Designing a minibinder against the flagellar protein FlgN

A phenylalanine in a loop near the end of the chain marks one edge of this site on FlgN, a flagellar protein from Bacillaceae. The rest of the site is mostly helical, with aliphatic side chains flanked by polar and charged ones.

Target sequence: MSAEKLIKNLEKLLQLHQNLHKITLQKTESLKSENIEELKELLKKEQMFVQAIKQLEAERVQVTSEFLGHAENLTLSACIEKSSGHEKQSLERIANEFTEVMEKLTAANQLNRDLTQQALQFVSISLDMLMPQESLTNYNRPDGNKTQSDIKRRSLFDSQA

Starting binder, 63 residues: QDLYEYYRALESYEGDDEMSKEAKRLARRLFALFDRTDDEDLKEAAKKAIIFVFLLIQNQQRQ

A model of the two together, with the target as the first chain:
Amino acid sequence: MSAEKLIKNLEKLLQLHQNLHKITLQKTESLKSENIEELKELLKKEQMFVQAIKQLEAERVQVTSEFLGHAENLTLSACIEKSSGHEKQSLERIANEFTEVMEKLTAANQLNRDLTQQALQFVSISLDMLMPQESLTNYNRPDGNKTQSDIKRRSLFDSQA
Amino acid sequence: QDLYEYYRALESYEGDDEMSKEAKRLARRLFALFDRTDDEDLKEAAKKAIIFVFLLIQNQQRQ
């Protein structure tokens, strides 16, 4: 059984994940710069790649089962074990590149989660400066720090005004 | 339309993690600011902040 269909499917999946990683890096920059329109566009592009990956993953299951001759343990390792020659070398290259891109995606996604949390905290602090919460105890906070004009910090409200 | 739909999406988000709770709290406060102020620059900033909070939570869900 030739691995040609499997290799073509896996190369498309690899390319889609590499593109997804590129989008994820662009999201990092949009989060740092608080670029709402850029983030919105990147999330739309990401959804398109995720949907393409889902479709090709369903195809991968089918072509992997056809290549292995059964429906159990449909792993890339099993495909490499069954393959030989040039096809085995291609599958091994693809496996290595998948490992690399998945490690990069994992790291980039973790950074973006951290930046998302920081961005939410920034919005919260900015809002507290303009509209203190209902429990208005005479705050222990320094006086005069609730207006944007007196503070050398980036405020979402300042950058959008 | 965009603002109301973003606010409703945030309020209907079923996540119970701390980030989701904070986002819902922020959305309520930002919408209150939007409704109460007559300052057009502040209204626009509140609107943008609501959209930003929604995009941040949407981004979190996909990760």

The binder's second helix lay along target T116 to M131. Its third helix ran from target F157, past A119 and V123, to the region between K27 and Q47. All structures and binding effects here were computed, and none was measured. Every change was made in the binder, and each design was compared with the reference, the best design up to that point.

Design 1. F52→N and V53→I were made together in the third helix. F52 had rested against target E34, I36, A119 and V123, and V53 against L120. Predicted affinity turned out lower. I53 still met target L120, but N52 kept only I36, and binder L55 and L56 also lost contacts. A small amide probably covered this largely hydrophobic patch poorly, although the two changes were not separated.

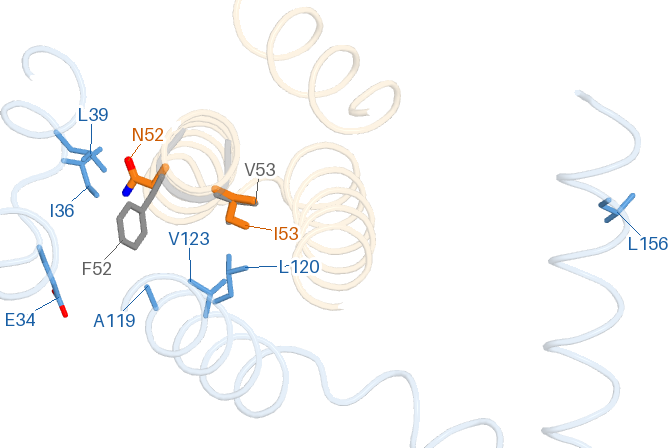
F52→N and V53→I near target I36, L120 and V123, with old side chains gray, new ones orange and target residues blue. These views use one predicted model apiece and draw its polar contacts as dashes; the text goes by what most predictions agree on, which may be fewer bonds.

Design 2. N59→E replaced a residue hydrogen-bonded to target K27 and T116, and Q60→R one that lay against target R113. The modelled interface was plausibly as stable as before. E59 formed a salt bridge with target K27 but sat near E46, while R60 approached R113. Like-charge repulsion may have cancelled the new attraction.

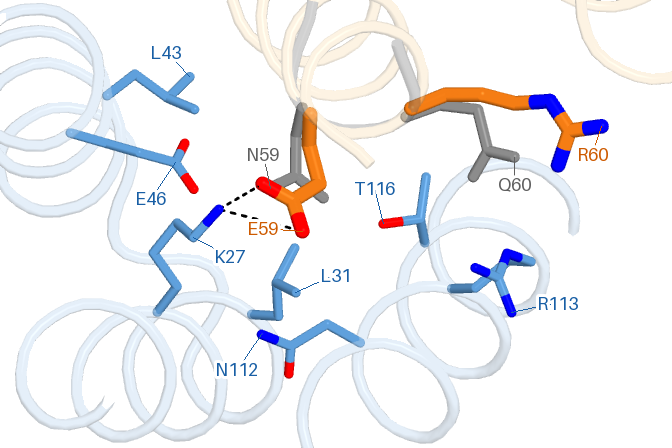
N59→E and Q60→R with target K27, E46, R113 and T116.

Design 3. A49→T enlarged a third-helix residue that had only grazed target Q160. The change had essentially no effect on predicted binding. T49 reached target V123, so there seemed to be room for a small branched side chain, but no clear reward for it.

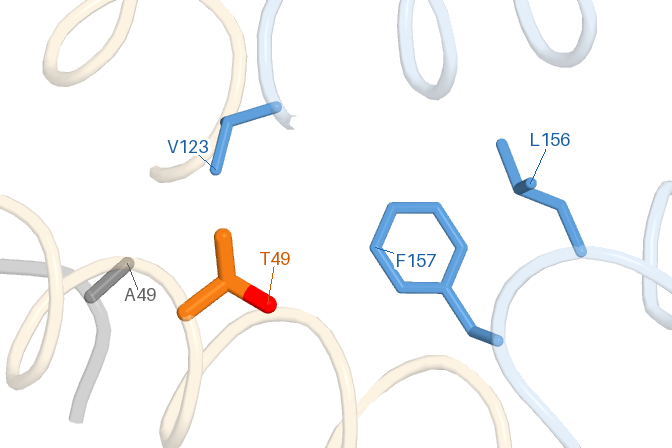
A49→T with target V123, L156 and F157.

Design 4. M19→H and V53→Y altered two residues that shared target L120; M19, in the second helix, also touched T116 and Q117. Computed affinity turned out lower. The binder took a different pose, in which Y53 retained target L120 but H19 had no lasting partner. Either the more polar histidine or the bulk of tyrosine could have unsettled the fit.

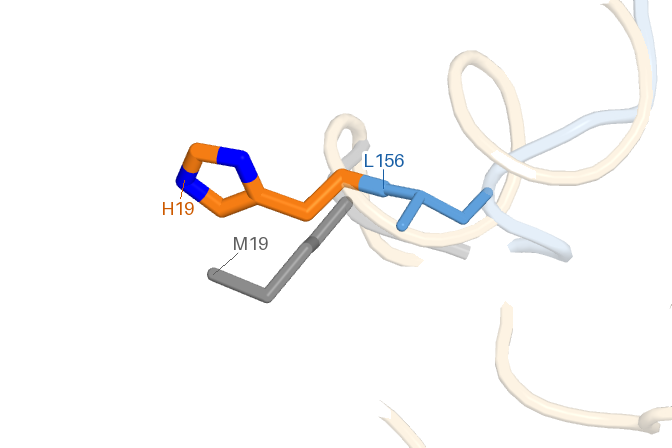
M19→H near target L156, with the old binder laid onto the new pose.

Design 5. This design combined L30→V, A49→L and R62→H. L30 had touched target L127 and F157, and A49 had skimmed Q160. R62, just past the third helix, had contacted target L43 and Q47 and formed a salt bridge with E46. The predicted interface was plausibly less stable. L49 reached target V123 and L127, and H62 hydrogen-bonded to E46 and Q47, but the shorter V30 lost F157. That loss may have mattered, though no change was isolated.

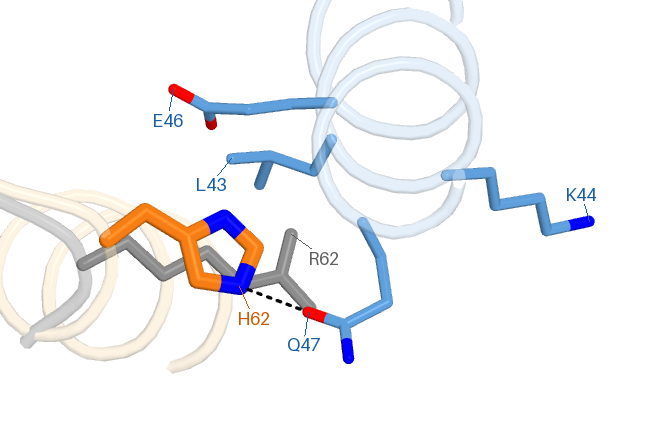
R62→H with target L43, E46 and Q47.

Design 6. L30→Q alone replaced the second-helix leucine that lay against target L127 and F157. It greatly weakened predicted binding. The binder moved, and Q30 kept only target L127. Valine had also lost F157, so this position probably needed both the reach and the nonpolar surface of leucine.

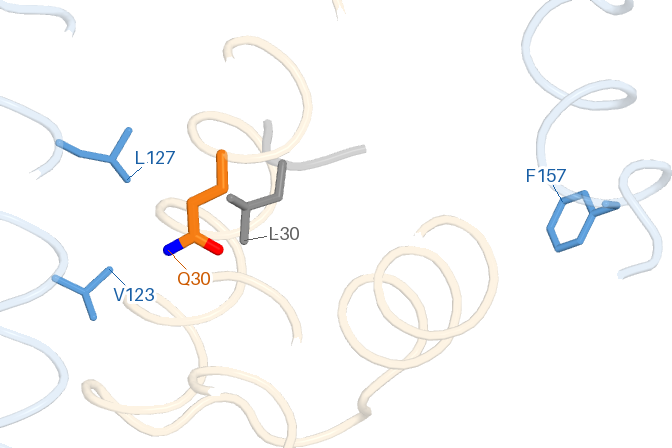
L30→Q with target V123, L127 and F157.

Design 7. M19→I, N59→Q and R62→L came together. M19 had covered target T116, Q117 and L120, N59 had hydrogen-bonded to K27 and T116, and R62 had paired with E46. Predicted affinity turned out about the same. I19 traded target T116 for R113, Q59 kept the hydrogen bonds and added L43, and L62 touched E46 without a salt bridge. Gains and losses may have balanced.

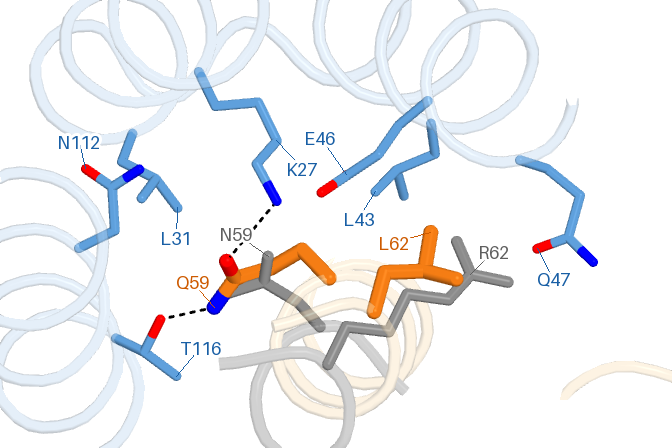
N59→Q and R62→L with target K27, L43, E46 and T116.

Design 8. M19→I was then made on its own, at the position facing target T116, Q117 and L120. The computed interface was plausibly as stable as before. The binder settled somewhat differently, and I19 retained only target Q117. Methionine's wider reach was apparently dispensable in this setting.

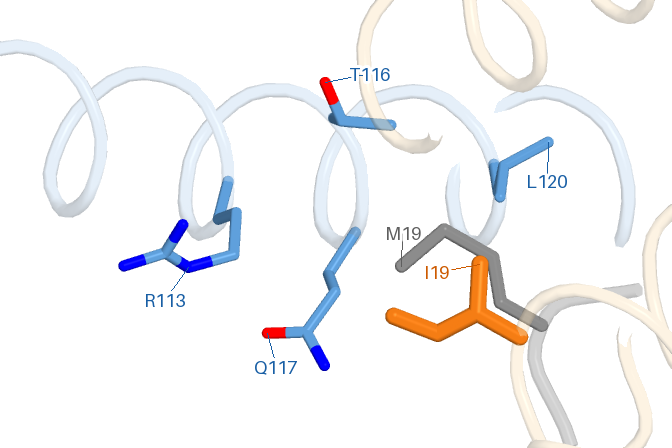
M19→I with target T116, Q117 and L120.

Design 9. E22→M changed a second-helix residue that had just brushed target S124, and L55→Y a third-helix residue lying against target L39, K40 and L43. The pair improved predicted binding. M22 met target L120 and Q121, while Y55 kept the leucine's partners and added I36. Both probably buried more nonpolar surface, so neither could take sole credit. Both were carried forward in the new reference.

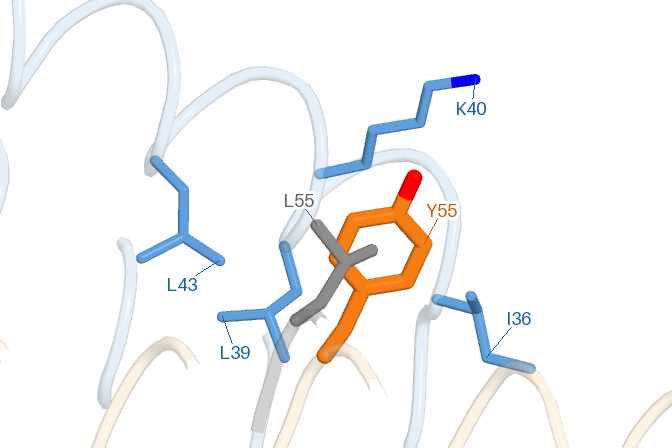
L55→Y with target I36, L39, K40 and L43.

Design 10. F52→W enlarged the ring that sat against target E34, I36, A119 and V123. Predicted affinity turned out higher. W52 kept target E34 and I36 but exchanged A119 and V123 for L31 and L39. The broader indole seemed to fit this side of the patch better, and it joined the reference.

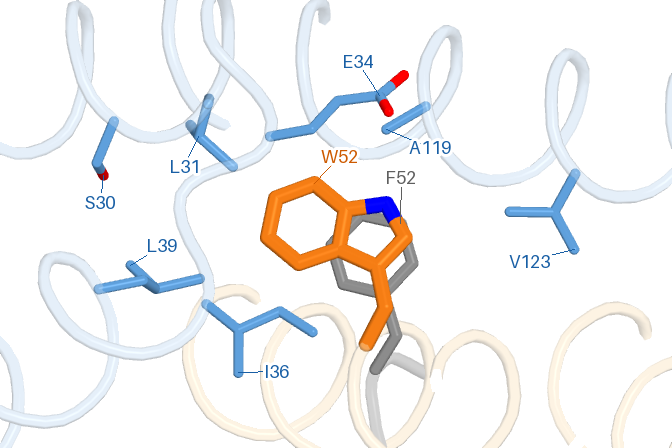
F52→W with target L31, E34, I36 and L39.

Design 11. F31→Y, Y55→V and L56→Y were combined. F31 had no regular partner on the target, Y55 had covered target I36, L39 and K40, and L56 had lain against T116, A119 and L120. The modelled interface was plausibly far less stable. No reliable placement of the binder emerged, so new contacts could not be read. A gap at 55 or crowding at 56 was possible, but remained a guess.

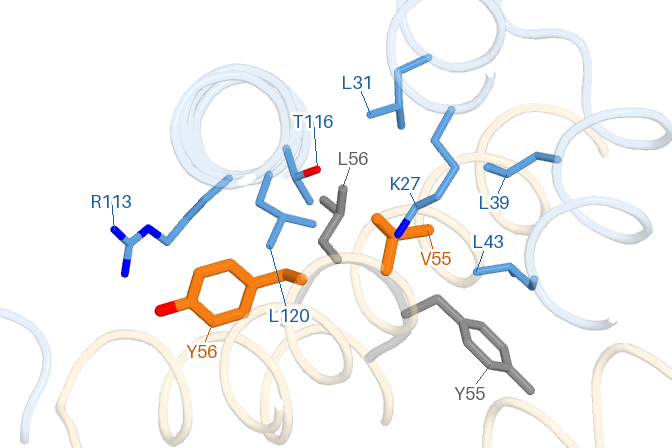
L56→Y and Y55→V with target L39, L43, T116 and L120.

Design 12. Q58→K altered a third-helix residue that had only slight contact with target L43. It left predicted binding about where it was. K58 leaned on target L43, presumably through its methylene groups, while binder Y55 lost L39. The rearrangement brought no evident gain.

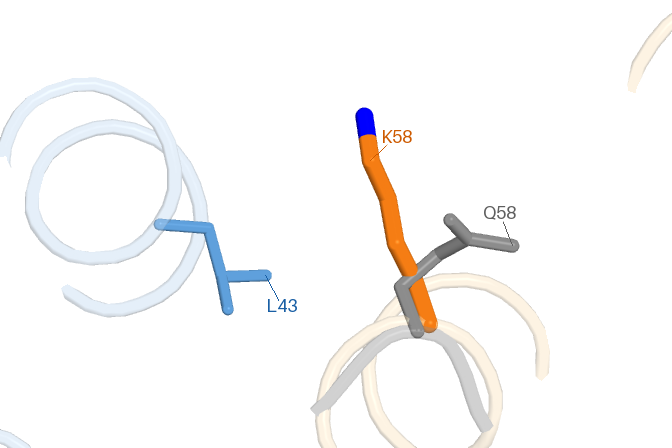
Q58→K with target L43.

Design 13. R62→L alone removed the arginine that formed a salt bridge with target E46. Computed affinity turned out essentially unchanged. L62 lay against target L43, E46 and Q47. Salt bridges at the edge of an interface often contribute little, and nonpolar contact apparently served equally well here.

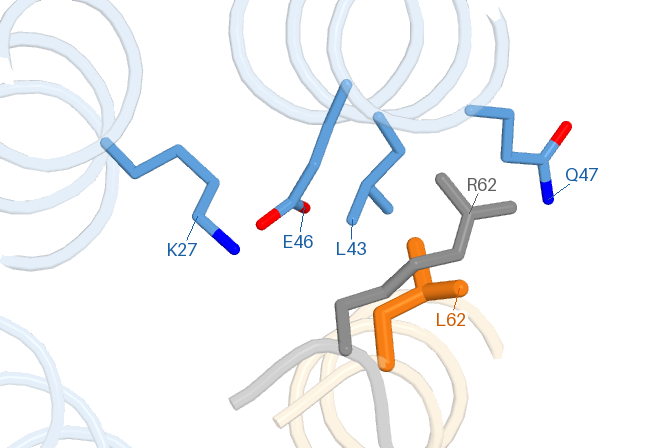
R62→L with target L43, E46 and Q47.

Design 14. E11→I, W52→K and N59→Q were made together. E11, in the first helix, had no consistent contact; W52 had touched target L31, E34, I36 and L39, and N59 had hydrogen-bonded to K27 and T116. The predicted interface was plausibly as stable as before. I11 stayed clear of the target. K52 formed a salt bridge with target E34 and touched I36 and V123, while Q59 left its hydrogen-bond partners for L31 and L39. Together they may have replaced what tryptophan supplied.

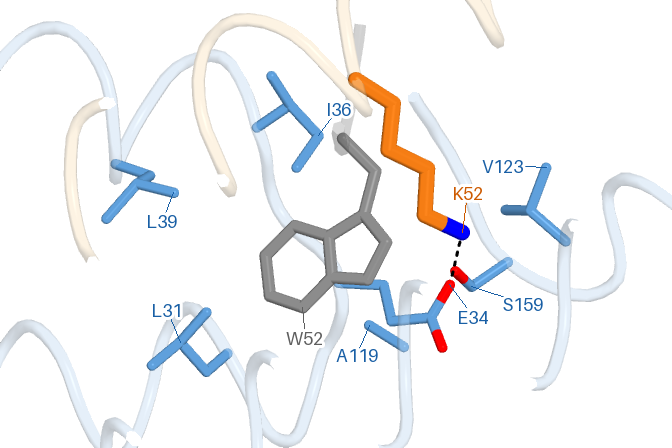
W52→K with target E34, I36 and V123.

Design 15. N59→Q, Q60→V and R62→L changed the binder's C-terminal end, where the old residues had met target K27 and T116, R113, and E46, respectively. The set improved predicted binding. Q59 kept the hydrogen bonds, added one to the backbone of target N112, and touched L43. V60 rested on target T116, and L62 on L43, E46 and Q47. R62→L alone had been neutral, as had designs containing N59→Q, so the valine or the combination probably mattered. All three entered the reference.

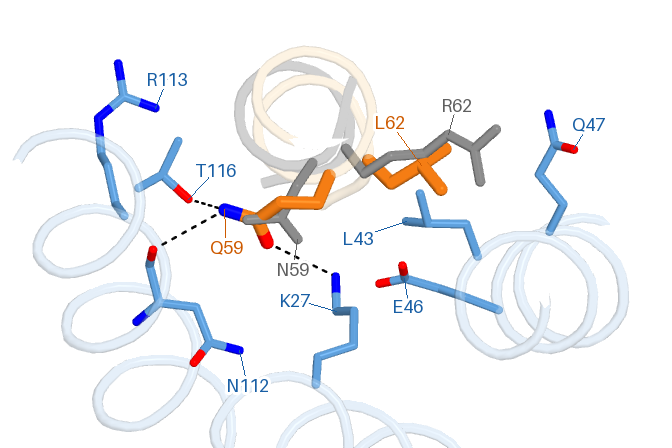
N59→Q and R62→L with target K27, L43, E46, N112 and T116.

Design 16. M19→I was paired with W52→F. M19 had contacted target T116, Q117 and L120, and W52 had contacted L31, E34 and I36. Predicted affinity turned out much lower. I19 touched only target R113 and Q117, while F52 gave up L31 and returned to A119 and V123. Designs 8 and 10 pointed toward the loss of tryptophan as the likelier cause, although isoleucine may have cost more in this background.

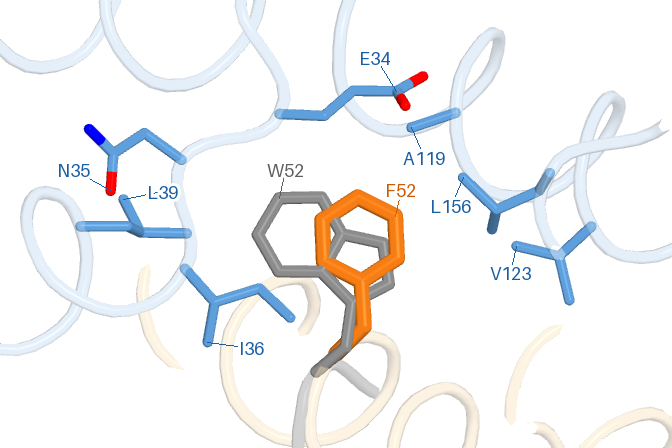
W52→F with target E34, I36, A119 and V123.

Design 17. M19→I, I51→V and Y55→L shortened three side chains. M19 had lain against target T116, Q117 and L120, I51 had grazed I36, and Y55 had covered I36, L39 and K40. The computed interface was plausibly less stable. I19 lost target T116 and L120 while gaining R113, V51 remained marginal, and L55 lost L39. Thinner hydrophobic coverage was a reasonable explanation, though it could not be assigned to one change.

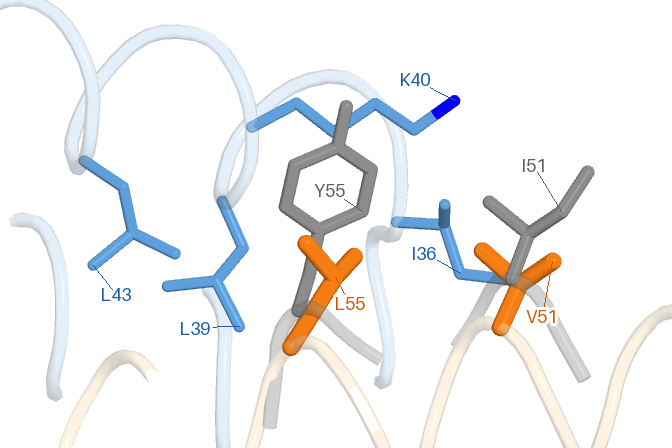
Y55→L and I51→V with target I36, L39 and K40.

Design 18. A46→Q lengthened a third-helix residue that had only just reached target F157. It weakened predicted binding. Q46 made fuller contact with target F157, so lost contacts did not explain the result. As in design 6, an amide may have been poorly suited to the surroundings of this ring.

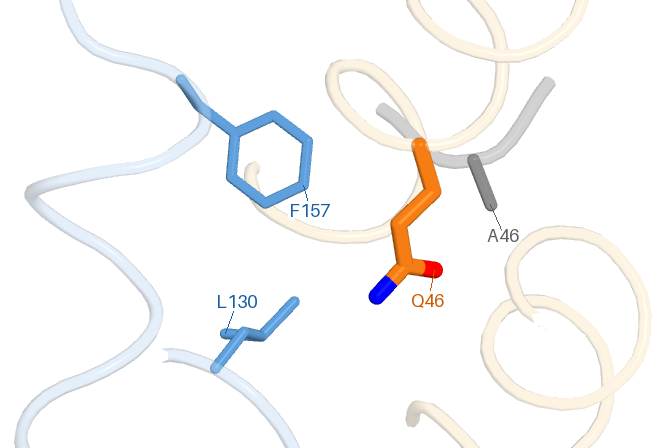
A46→Q with target L130 and F157.

Design 19. E11→M and D41→K replaced acidic residues in the first and third helices, neither of which had regularly touched the target. Predicted affinity turned out about the same. M11 remained out of contact and K41 only brushed target S159, so both were probably too peripheral to matter.

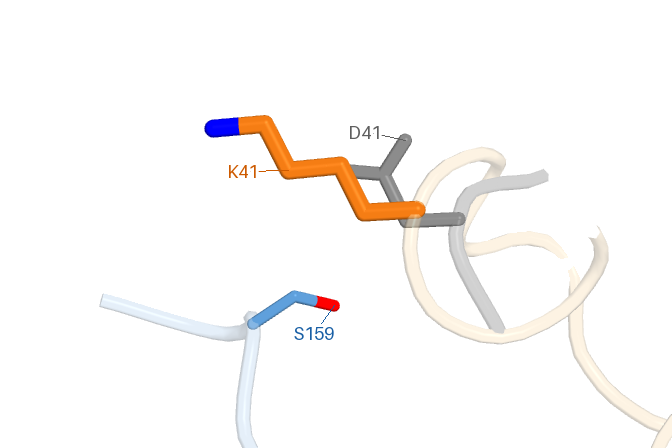
D41→K with target S159.

Design 15 was the best overall, carrying E22→M, F52→W, L55→Y, N59→Q, Q60→V and R62→L. Its interface was modelled with confidence, and its predicted binding was far better than that of the starting binder.

Final sequence: QDLYEYYRALESYEGDDEMSKMAKRLARRLFALFDRTDDEDLKEAAKKAIIWVFYLIQQVQLQ

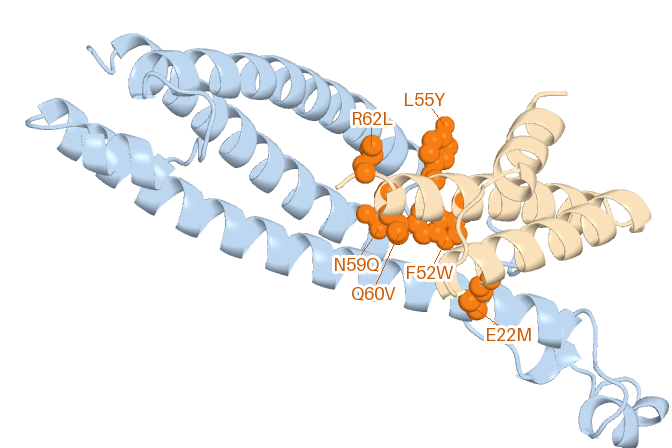
The final complex, with the target pale blue, the binder pale orange and side chains that differ from the start as orange spheres.

The predictions favored a largely hydrophobic interface built from two binder helices. Binder M19, M22, L26, V53 and L56 surrounded target L120, while L30, L33, L42 and A45 gathered around target F157. Leucine at 30 had the clearest support, though several of these positions were never varied. Near target I36, the favored side chains were large: tryptophan at 52 and, less cleanly isolated, tyrosine at 55. Lysine at 52 was tolerated in one combination, where it paired with target E34.

At the binder's end, the predictions favored glutamine at 59, hydrogen-bonded to target K27, T116 and N112, together with nonpolar residues at 60 and 62. Binder R29 kept its salt bridge with target D128, whereas the one from position 62 was expendable. The choices to avoid, by these predictions, were glutamine at 30 or 46 beside target F157 and, on the evidence of combined changes, asparagine or a return to phenylalanine at 52, smaller residues at 55, and tyrosine at 53 or 56.